The target is a PLAT domain-containing protein from Agrocybe pediades.

Target sequence: MNKRALSSTTFPKNTITLGLTIRYPANDSDPDNYHWLIWIVSEDGVNGTCAHATNQTGAFQFEKKVESAGTSRNNLSALIQIGSLGKYSVDDVVPILEKIPMESPAGSEDENIKFSCRIWIREAARVLNKAGIITCSDVNALEKECEGYADANREATELGKGKPLFVVSKFSE

Starting minibinder: LKVSKTSDKQDFYEEIKEFFRKNPDKPVEEVKSFLKEAVLEYFKDEKDRKLLFDHIDRMAKLVERAR

In silico complex, binder last:
Amino acid sequence: MNKRALSSTTFPKNTITLGLTIRYPANDSDPDNYHWLIWIVSEDGVNGTCAHATNQTGAFQFEKKVESAGTSRNNLSALIQIGSLGKYSVDDVVPILEKIPMESPAGSEDENIKFSCRIWIREAARVLNKAGIITCSDVNALEKECEGYADANREATELGKGKPLFVVSKFSE
Amino acid sequence: LKVSKTSDKQDFYEEIKEFFRKNPDKPVEEVKSFLKEAVLEYFKDEKDRKLLFDHIDRMAKLVERAR
Repeated sequence: MNKRALSSTTFPKNTITLGLTIRYPANDSDPDNYHWLIWIVSEDGVNGTCAHATNQTGAFQFEKKVESAGTSRNNLSALIQIGSLGKYSVDDVVPILEKIPMESPAGSEDENIKFSCRIWIREAARVLNKAGIITCSDVNALEKECEGYADANREATELGKGKPLFVVSKFSE
Repeated sequence: LKVSKTSDKQDFYEEIKEFFRKNPDKPVEEVKSFLKEAVLEYFKDEKDRKLLFDHIDRMAKLVERAR
């Protein structure tokens, strides 16, 4: 088996995408099969601004960094385009995301669900939609769509074969 | 390649993937047995051991089908 040949992969420039990387349960009550992140693909189609809630160093915190979109993470199963920057820049989008609290959103359907990167992503979609940066009226449908695509490519990704799946969402633009 | 010692299950899942990838000519059962011995050495919690054993079994089947 060969390591995935991801170094030459390009993606549609200036797009807002969700990335699903494979994770495994921390314990038998852990339901999340993916770590979720936002990738804003740059003009070069190779690099992207990654934004996500991460707890690698302890408590959840917002992390932003520039990485090769789709190639910096060996366990990336899918990238799903949820919109385009259009008239906005990364500097318009990132502050909106950074203001999202590291807690389950009060007054939402997620209020009583344990906070995670997935819950953060659901709120990110809501705030981006409210800001007019994307159009997504059904976060539940978007989540199911993304998991379906990531699931379809999961085994290939676990074997180190092929490339991350890239698709345009049916539920967000 | 020796499997890295770690108490982090997520890091060990990656080591399992890499170990299968780096040993494509070894019998799948040999790789599986080696990895399970490493689990017993590095992880003492029985729930962690079960999760990792189950994953090693699943990966072994995936690798065997892919050959």

All structures and binding effects here are computed, and none is measured.

Step 1 is P24Q/R58V/R65T. On the binder's helix 3, R58 forms a salt bridge with target E158 while sitting near target R154, and R65 pairs with target E155. The binder's loop residue P24 has no lasting contact. Against the starting design, these mutations are predicted to give a far poorer binder. The variant cannot be placed reliably on the target, plausibly because it lacks those salt bridges. The start remains the template, meaning the best design so far.

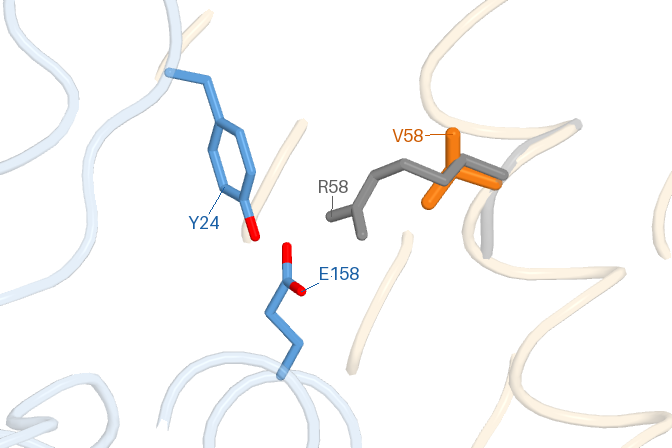
R58V near target Y24 and E158, with the variant overlaid on the earlier pose (old side chain gray, new orange, target residues blue). Only one of the repeated predictions is pictured each time, with dashes for its possible hydrogen bonds; some don't hold up in repeat predictions, and the text doesn't count them.

Step 2 is L51G/R58S/M59F, all on helix 3. L51 grazes the target's P25–D28 loop, while R58 and M59 both meet target E158. Once these are introduced, predicted binding is about as tight as before. None of the new residues holds a contact and the binder docks differently, so the tie says little about their roles in the original pose. The template stays.

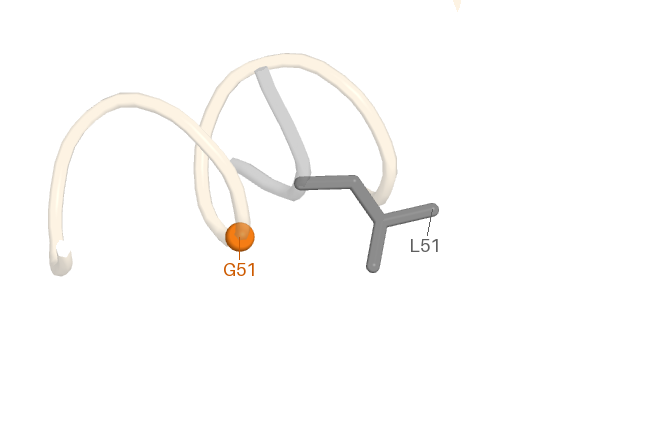
L51G, with the old binder overlaid on the new pose and no target residue near enough to draw.

Step 3 is D8N, at a loop position with no regular target contact. Predicted binding holds steady versus the template. N8 makes no contact either, and although binder Q10 stops packing against target Y24, that seems to cost little. The mutation is not kept.

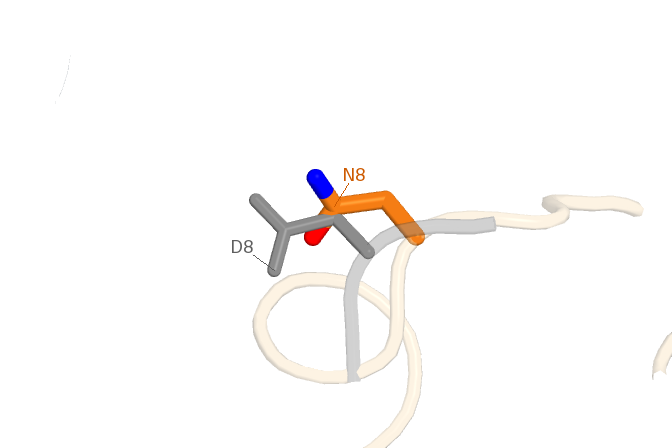
D8N, with no target residue close enough to show.

Step 4 is Y13F/F20M on helix 1, where Y13 rests against target Y24 and F20 does not engage the target. The pair is predicted to leave binding essentially unchanged. F13 still meets Y24, suggesting the hydroxyl is dispensable. Helix 3 gains packing against target A26, E158 and L159, perhaps offset by binder Q10 losing its Y24 packing and K17 its hydrogen bond to target T157. The template stays.

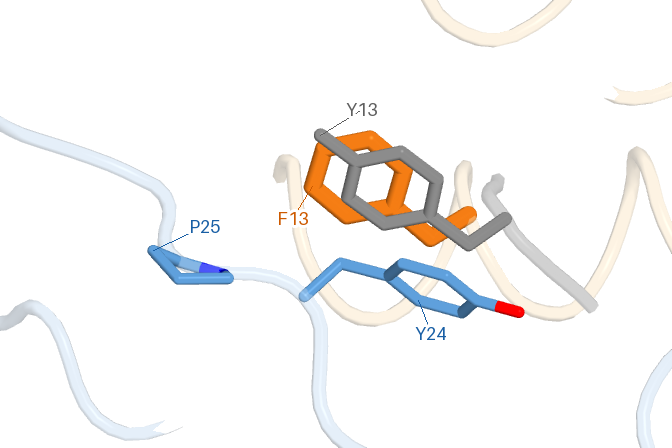
Y13F beside target Y24 and P25.

Step 5 is E14N/K17R/R21W, along helix 1. E14 brushes target N75, K17 hydrogen-bonds to the target's T157 backbone and lies against E158, and R21 has no stable partner. With these mutations, the design becomes a tighter binder in the prediction and takes over as template. R17 hydrogen-bonds to target N74 and still meets E158, while N14 holds no contact. W21 spreads over target N2, N74 and E158–G160 and hydrogen-bonds to the E158 backbone. Binder L62 and A66 also reach target L159. The broad indole covering the end of a target helix is a likely contributor, though its effect is not isolated.

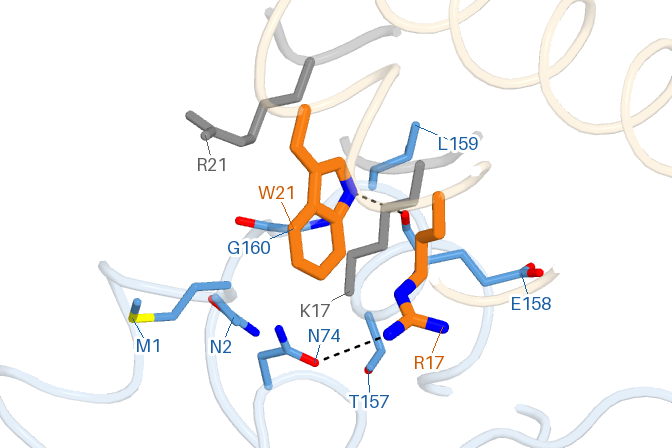
R21W and K17R among target M1, N2, N74 and T157–G160.

Step 6 is Y13A. In this template, Y13 packs against target Y24 and hydrogen-bonds to the P25 backbone. Predicted binding improves, and the mutation is carried forward. A13 still touches Y24, and binder L51 replaces K9 against target A26. Since phenylalanine was neutral earlier, the gain may come from removing the ring and letting the target loop settle between the binder's helices.

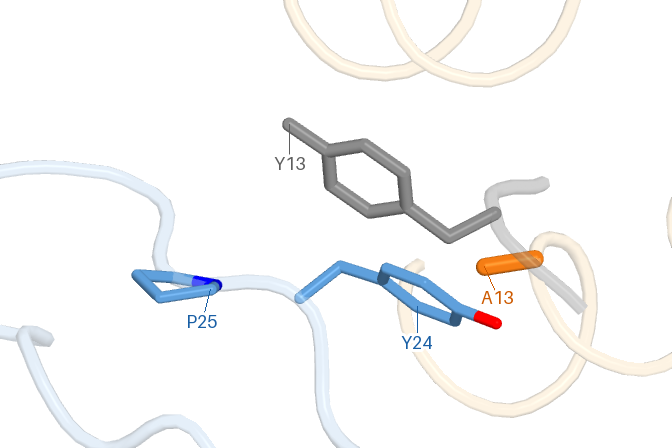
Y13A next to target Y24 and P25.

Step 7 is L1M/D8N/L62M. L1 has no steady contact, D8 skims target Q56, and L62 on helix 3 lies across target E155, E158 and L159. Against the template, the set is predicted to make a better binder, and all three are kept. M62 touches the same residues as the leucine, and binder M1 and N8 hold no contacts, so the interface does not explain the gain.

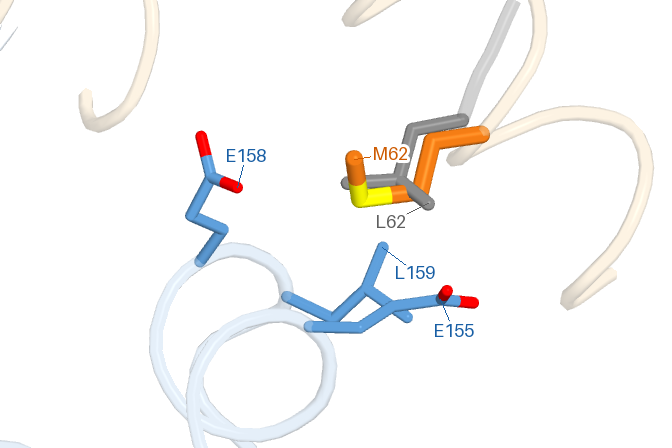
L62M against target E155, E158 and L159.

Step 8 is A13E/L51V/H55Y. A13 and helix 3's H55 both touch target Y24, and L51 sits on target A26. Once these go in, the design is expected to bind far more weakly, so the template stays. E13 hydrogen-bonds to the Y24 backbone, Y55 hydrogen-bonds to target E158, and all three new residues pack against Y24. However, binder Q10 loses its hold on target R23 and Y24. Added bulk and charge around Y24 may be displacing it.

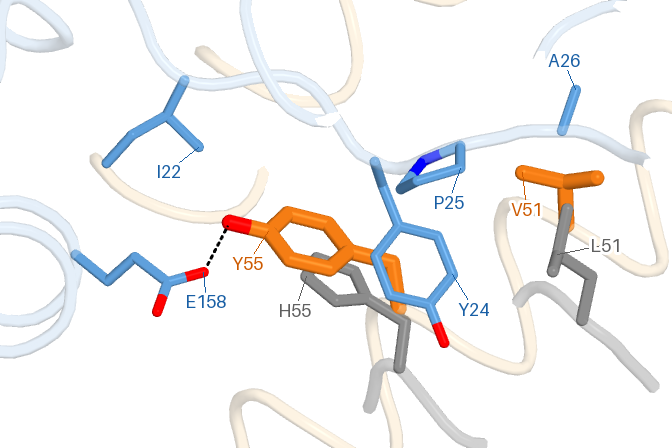
L51V and H55Y with target I22, Y24, P25, A26 and E158.

Step 9 is K9R/L51E/M59V. K9 on helix 1 just reaches target A26, L51 packs there, and M59 lies against target E158. Computed binding deteriorates sharply, and the set is dropped. R9 gains a salt bridge to target D30 and a hydrogen bond to the Y24 backbone, and E51 stays on A26, but V59 loses contact. Valine may be too short, and a carboxylate probably suits an alanine neighbor poorly.

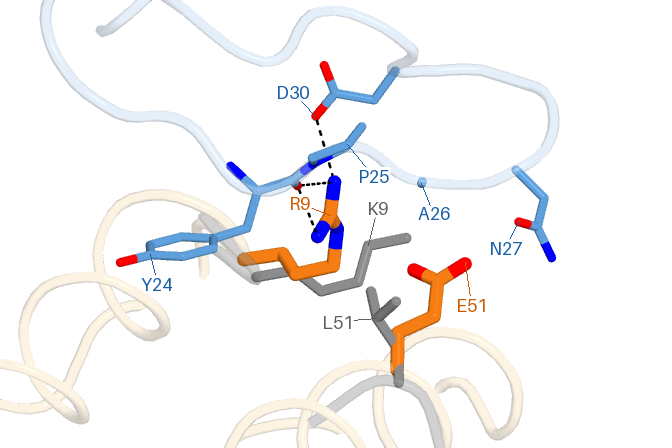
K9R and L51E beside target Y24–N27 and D30.

Step 10 is Q10F/R17K/A66Q. Q10 packs against target R23 and Y24 and hydrogen-bonds to the Y24 backbone. R17 now hydrogen-bonds to Y24 and leans on target E158, while A66 on helix 3 touches target L159. These mutations are predicted to leave a much poorer binder and are discarded. No dependable pose emerges. Phenylalanine cannot make glutamine's side-chain hydrogen bond and lysine has less reach than arginine, so either could contribute, as could crowding at 66.

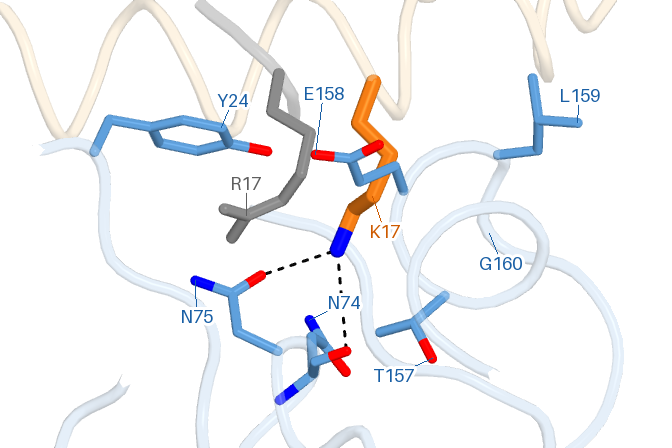
R17K with target Y24, N74, N75 and T157–G160.

Step 11 is M59I, changing only the methionine that rests on target E158. With isoleucine, the modelled binder becomes far weaker, so M59 stays. I59 hardly reaches E158, and binder R58 now sits near the like-charged target R154. A short, beta-branched side chain probably cannot follow methionine's flexible path to the target.

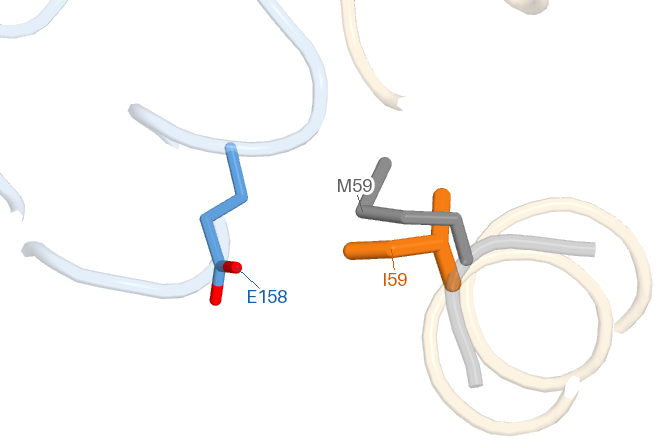
M59I beside target E158.

Step 12 is L51Y/R58L/R65Y. L51 touches target A26, R58 pairs with target E158, and R65 only grazes target E155. Predicted binding falls steeply versus the template, which is retained. The variant has no trustworthy placement. As in step 1, both arginines facing the acidic target helix are gone, suggesting that charge pairing matters, though bulk at 51 could also hurt.

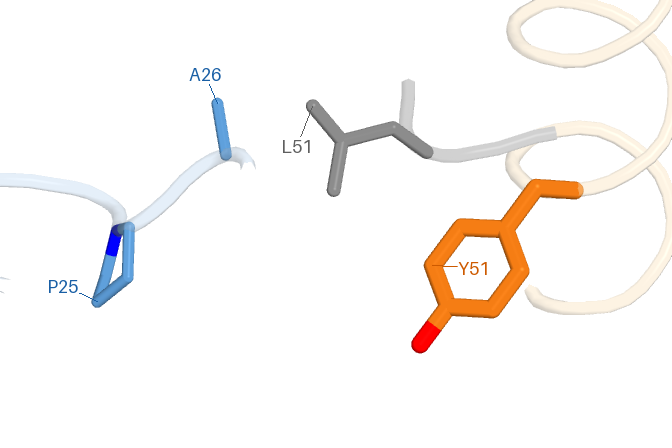
L51Y near target P25 and A26, with the variant overlaid on the earlier pose.

Step 13 is H55I/M62L. H55 contacts target Y24, and M62 spans target E155, E158 and L159. The pair is predicted to give a better binder and becomes the template. I55 keeps the Y24 contact, the restored L62 meets E155 and E158, and binder Q10 loses its Y24 packing. Nonpolar isoleucine may suit the tyrosine ring better than histidine does, but neither mutation is tested alone.

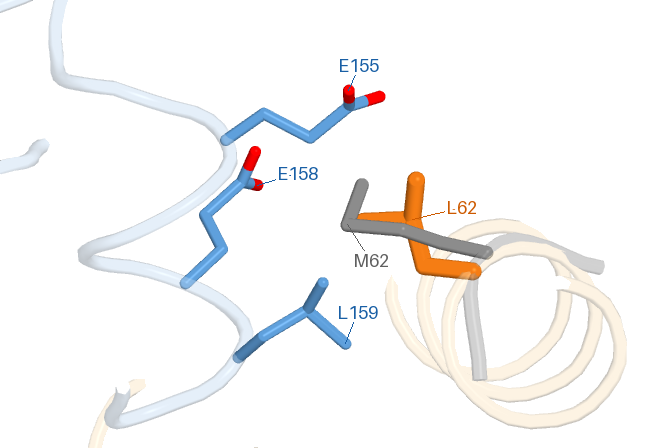
M62L against target E155, E158 and L159.

Step 14 is L51F/R58Y/M59R. L51 rests on target A26, while R58 and M59 engage target E158 through charge and packing respectively. Once mutated, the binder is predicted to be much weaker, and the template stands. F51 adds contact with target Y24, Y58 only brushes Y24 and E158, and R59 takes over the salt bridge. Binder R17 also swaps its hydrogen bond from Y24 to target N74. The relocated salt bridge may not repay the cost of putting a charge in methionine's place.

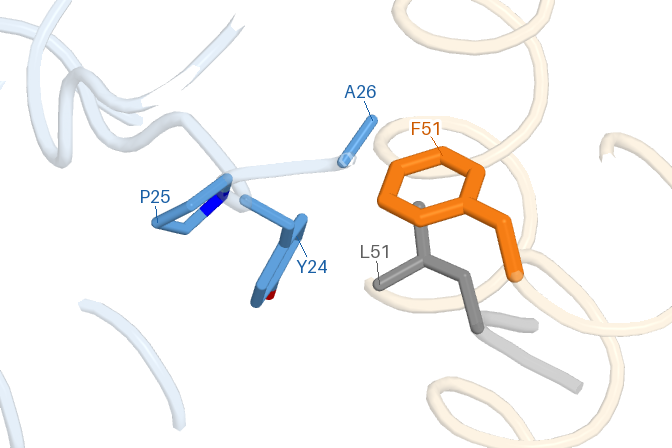
L51F beside target Y24, P25 and A26.

Step 15 is E18L/W21R/M59L. E18 on helix 1 hydrogen-bonds to target N74. W21 covers target N74 and E158–G160, hydrogen-bonding to the E158 and L159 backbone, and M59 meets E158. Predicted binding deteriorates greatly, so nothing is kept. L18 packs against N74 and L59 against E158, but R21 touches only G160. Losing the indole's packing and hydrogen bonds is a plausible cause, consistent with step 5, although the leucines may share the blame.

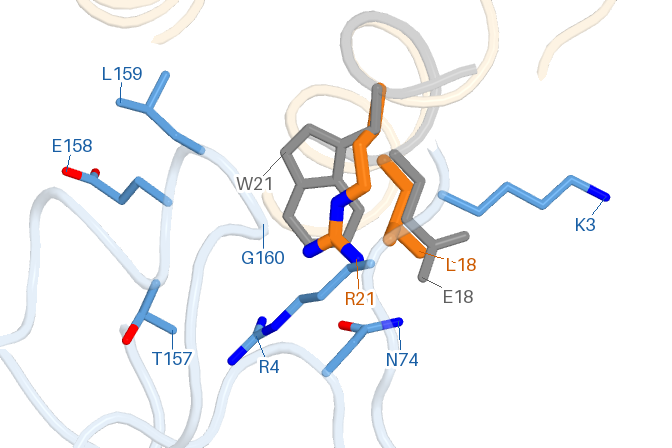
W21R and E18L among target K3, R4, N74 and T157–G160.

Step 16 is R17Q/P24L/R58Q. R17 links target Y24 and E158, binder P24 now touches target M1, and R58 pairs with E158. Against the template, the set is predicted to leave a far poorer binder, and it is dropped. The variant's position is too uncertain to read contacts from. Stripping positive charge from around E158 is a likely reason, and replacing proline may also loosen the binder's loop.

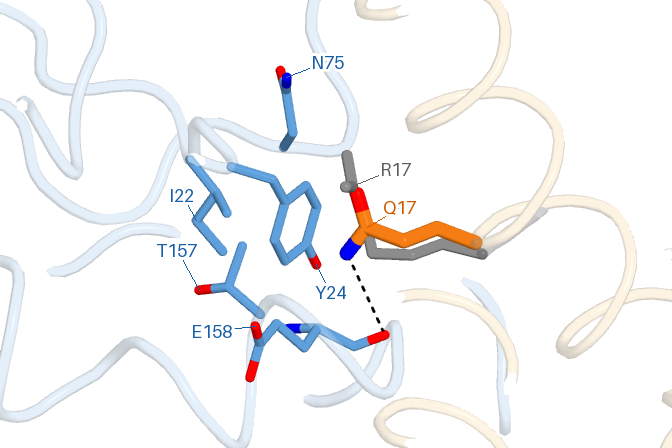
R17Q with target I22, Y24, N75, T157 and E158.

The best design overall is the step 13 template, which carries L1M/D8N/Y13A/E14N/K17R/R21W/H55I. It is predicted to bind far better than the start, with a confidently modelled interface.

Final sequence: MKVSKTSNKQDFANEIREFFWKNPDKPVEEVKSFLKEAVLEYFKDEKDRKLLFDIIDRMAKLVERAR

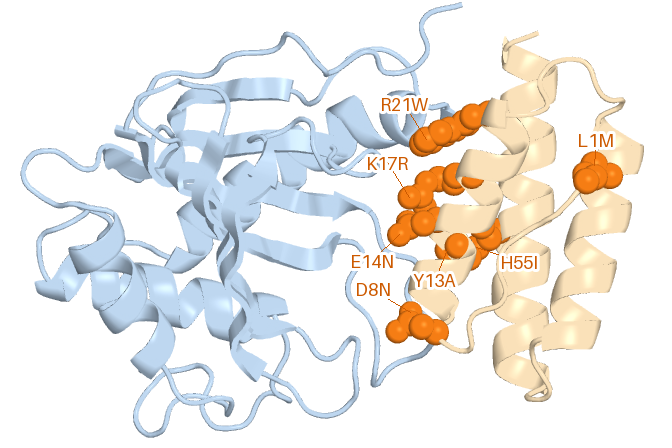
The final complex, with the target pale blue, the binder pale orange and side chains that differ from the start as orange spheres.

The predictions favor a binder that grips both the target's R23–A26 loop and the helix end around E158. On helix 1, that means a small residue at 13, the only gain traced to a single mutation. The favored combination also has Q10 and R17 hydrogen-bonding to target Y24, and a large aromatic, W21, over target N74 and E158–G160. Polar D11, N14 and E18 hydrogen-bond to target Q56, N75 and N74 respectively.

On helix 3, the predictions favor flexible methionine at 59, modest nonpolar side chains at 51, 55, 62 and 66, and arginines at 58 and 65 facing target E158 and E155. They argue most directly against beta-branching at 59. Less certainly, because those mutations came in groups, they disfavor crowding target Y24, giving up W21, or removing several arginines that face the acidic helix. An extra salt bridge or hydrogen bond is no guarantee of a predicted gain when existing contacts are lost along the way.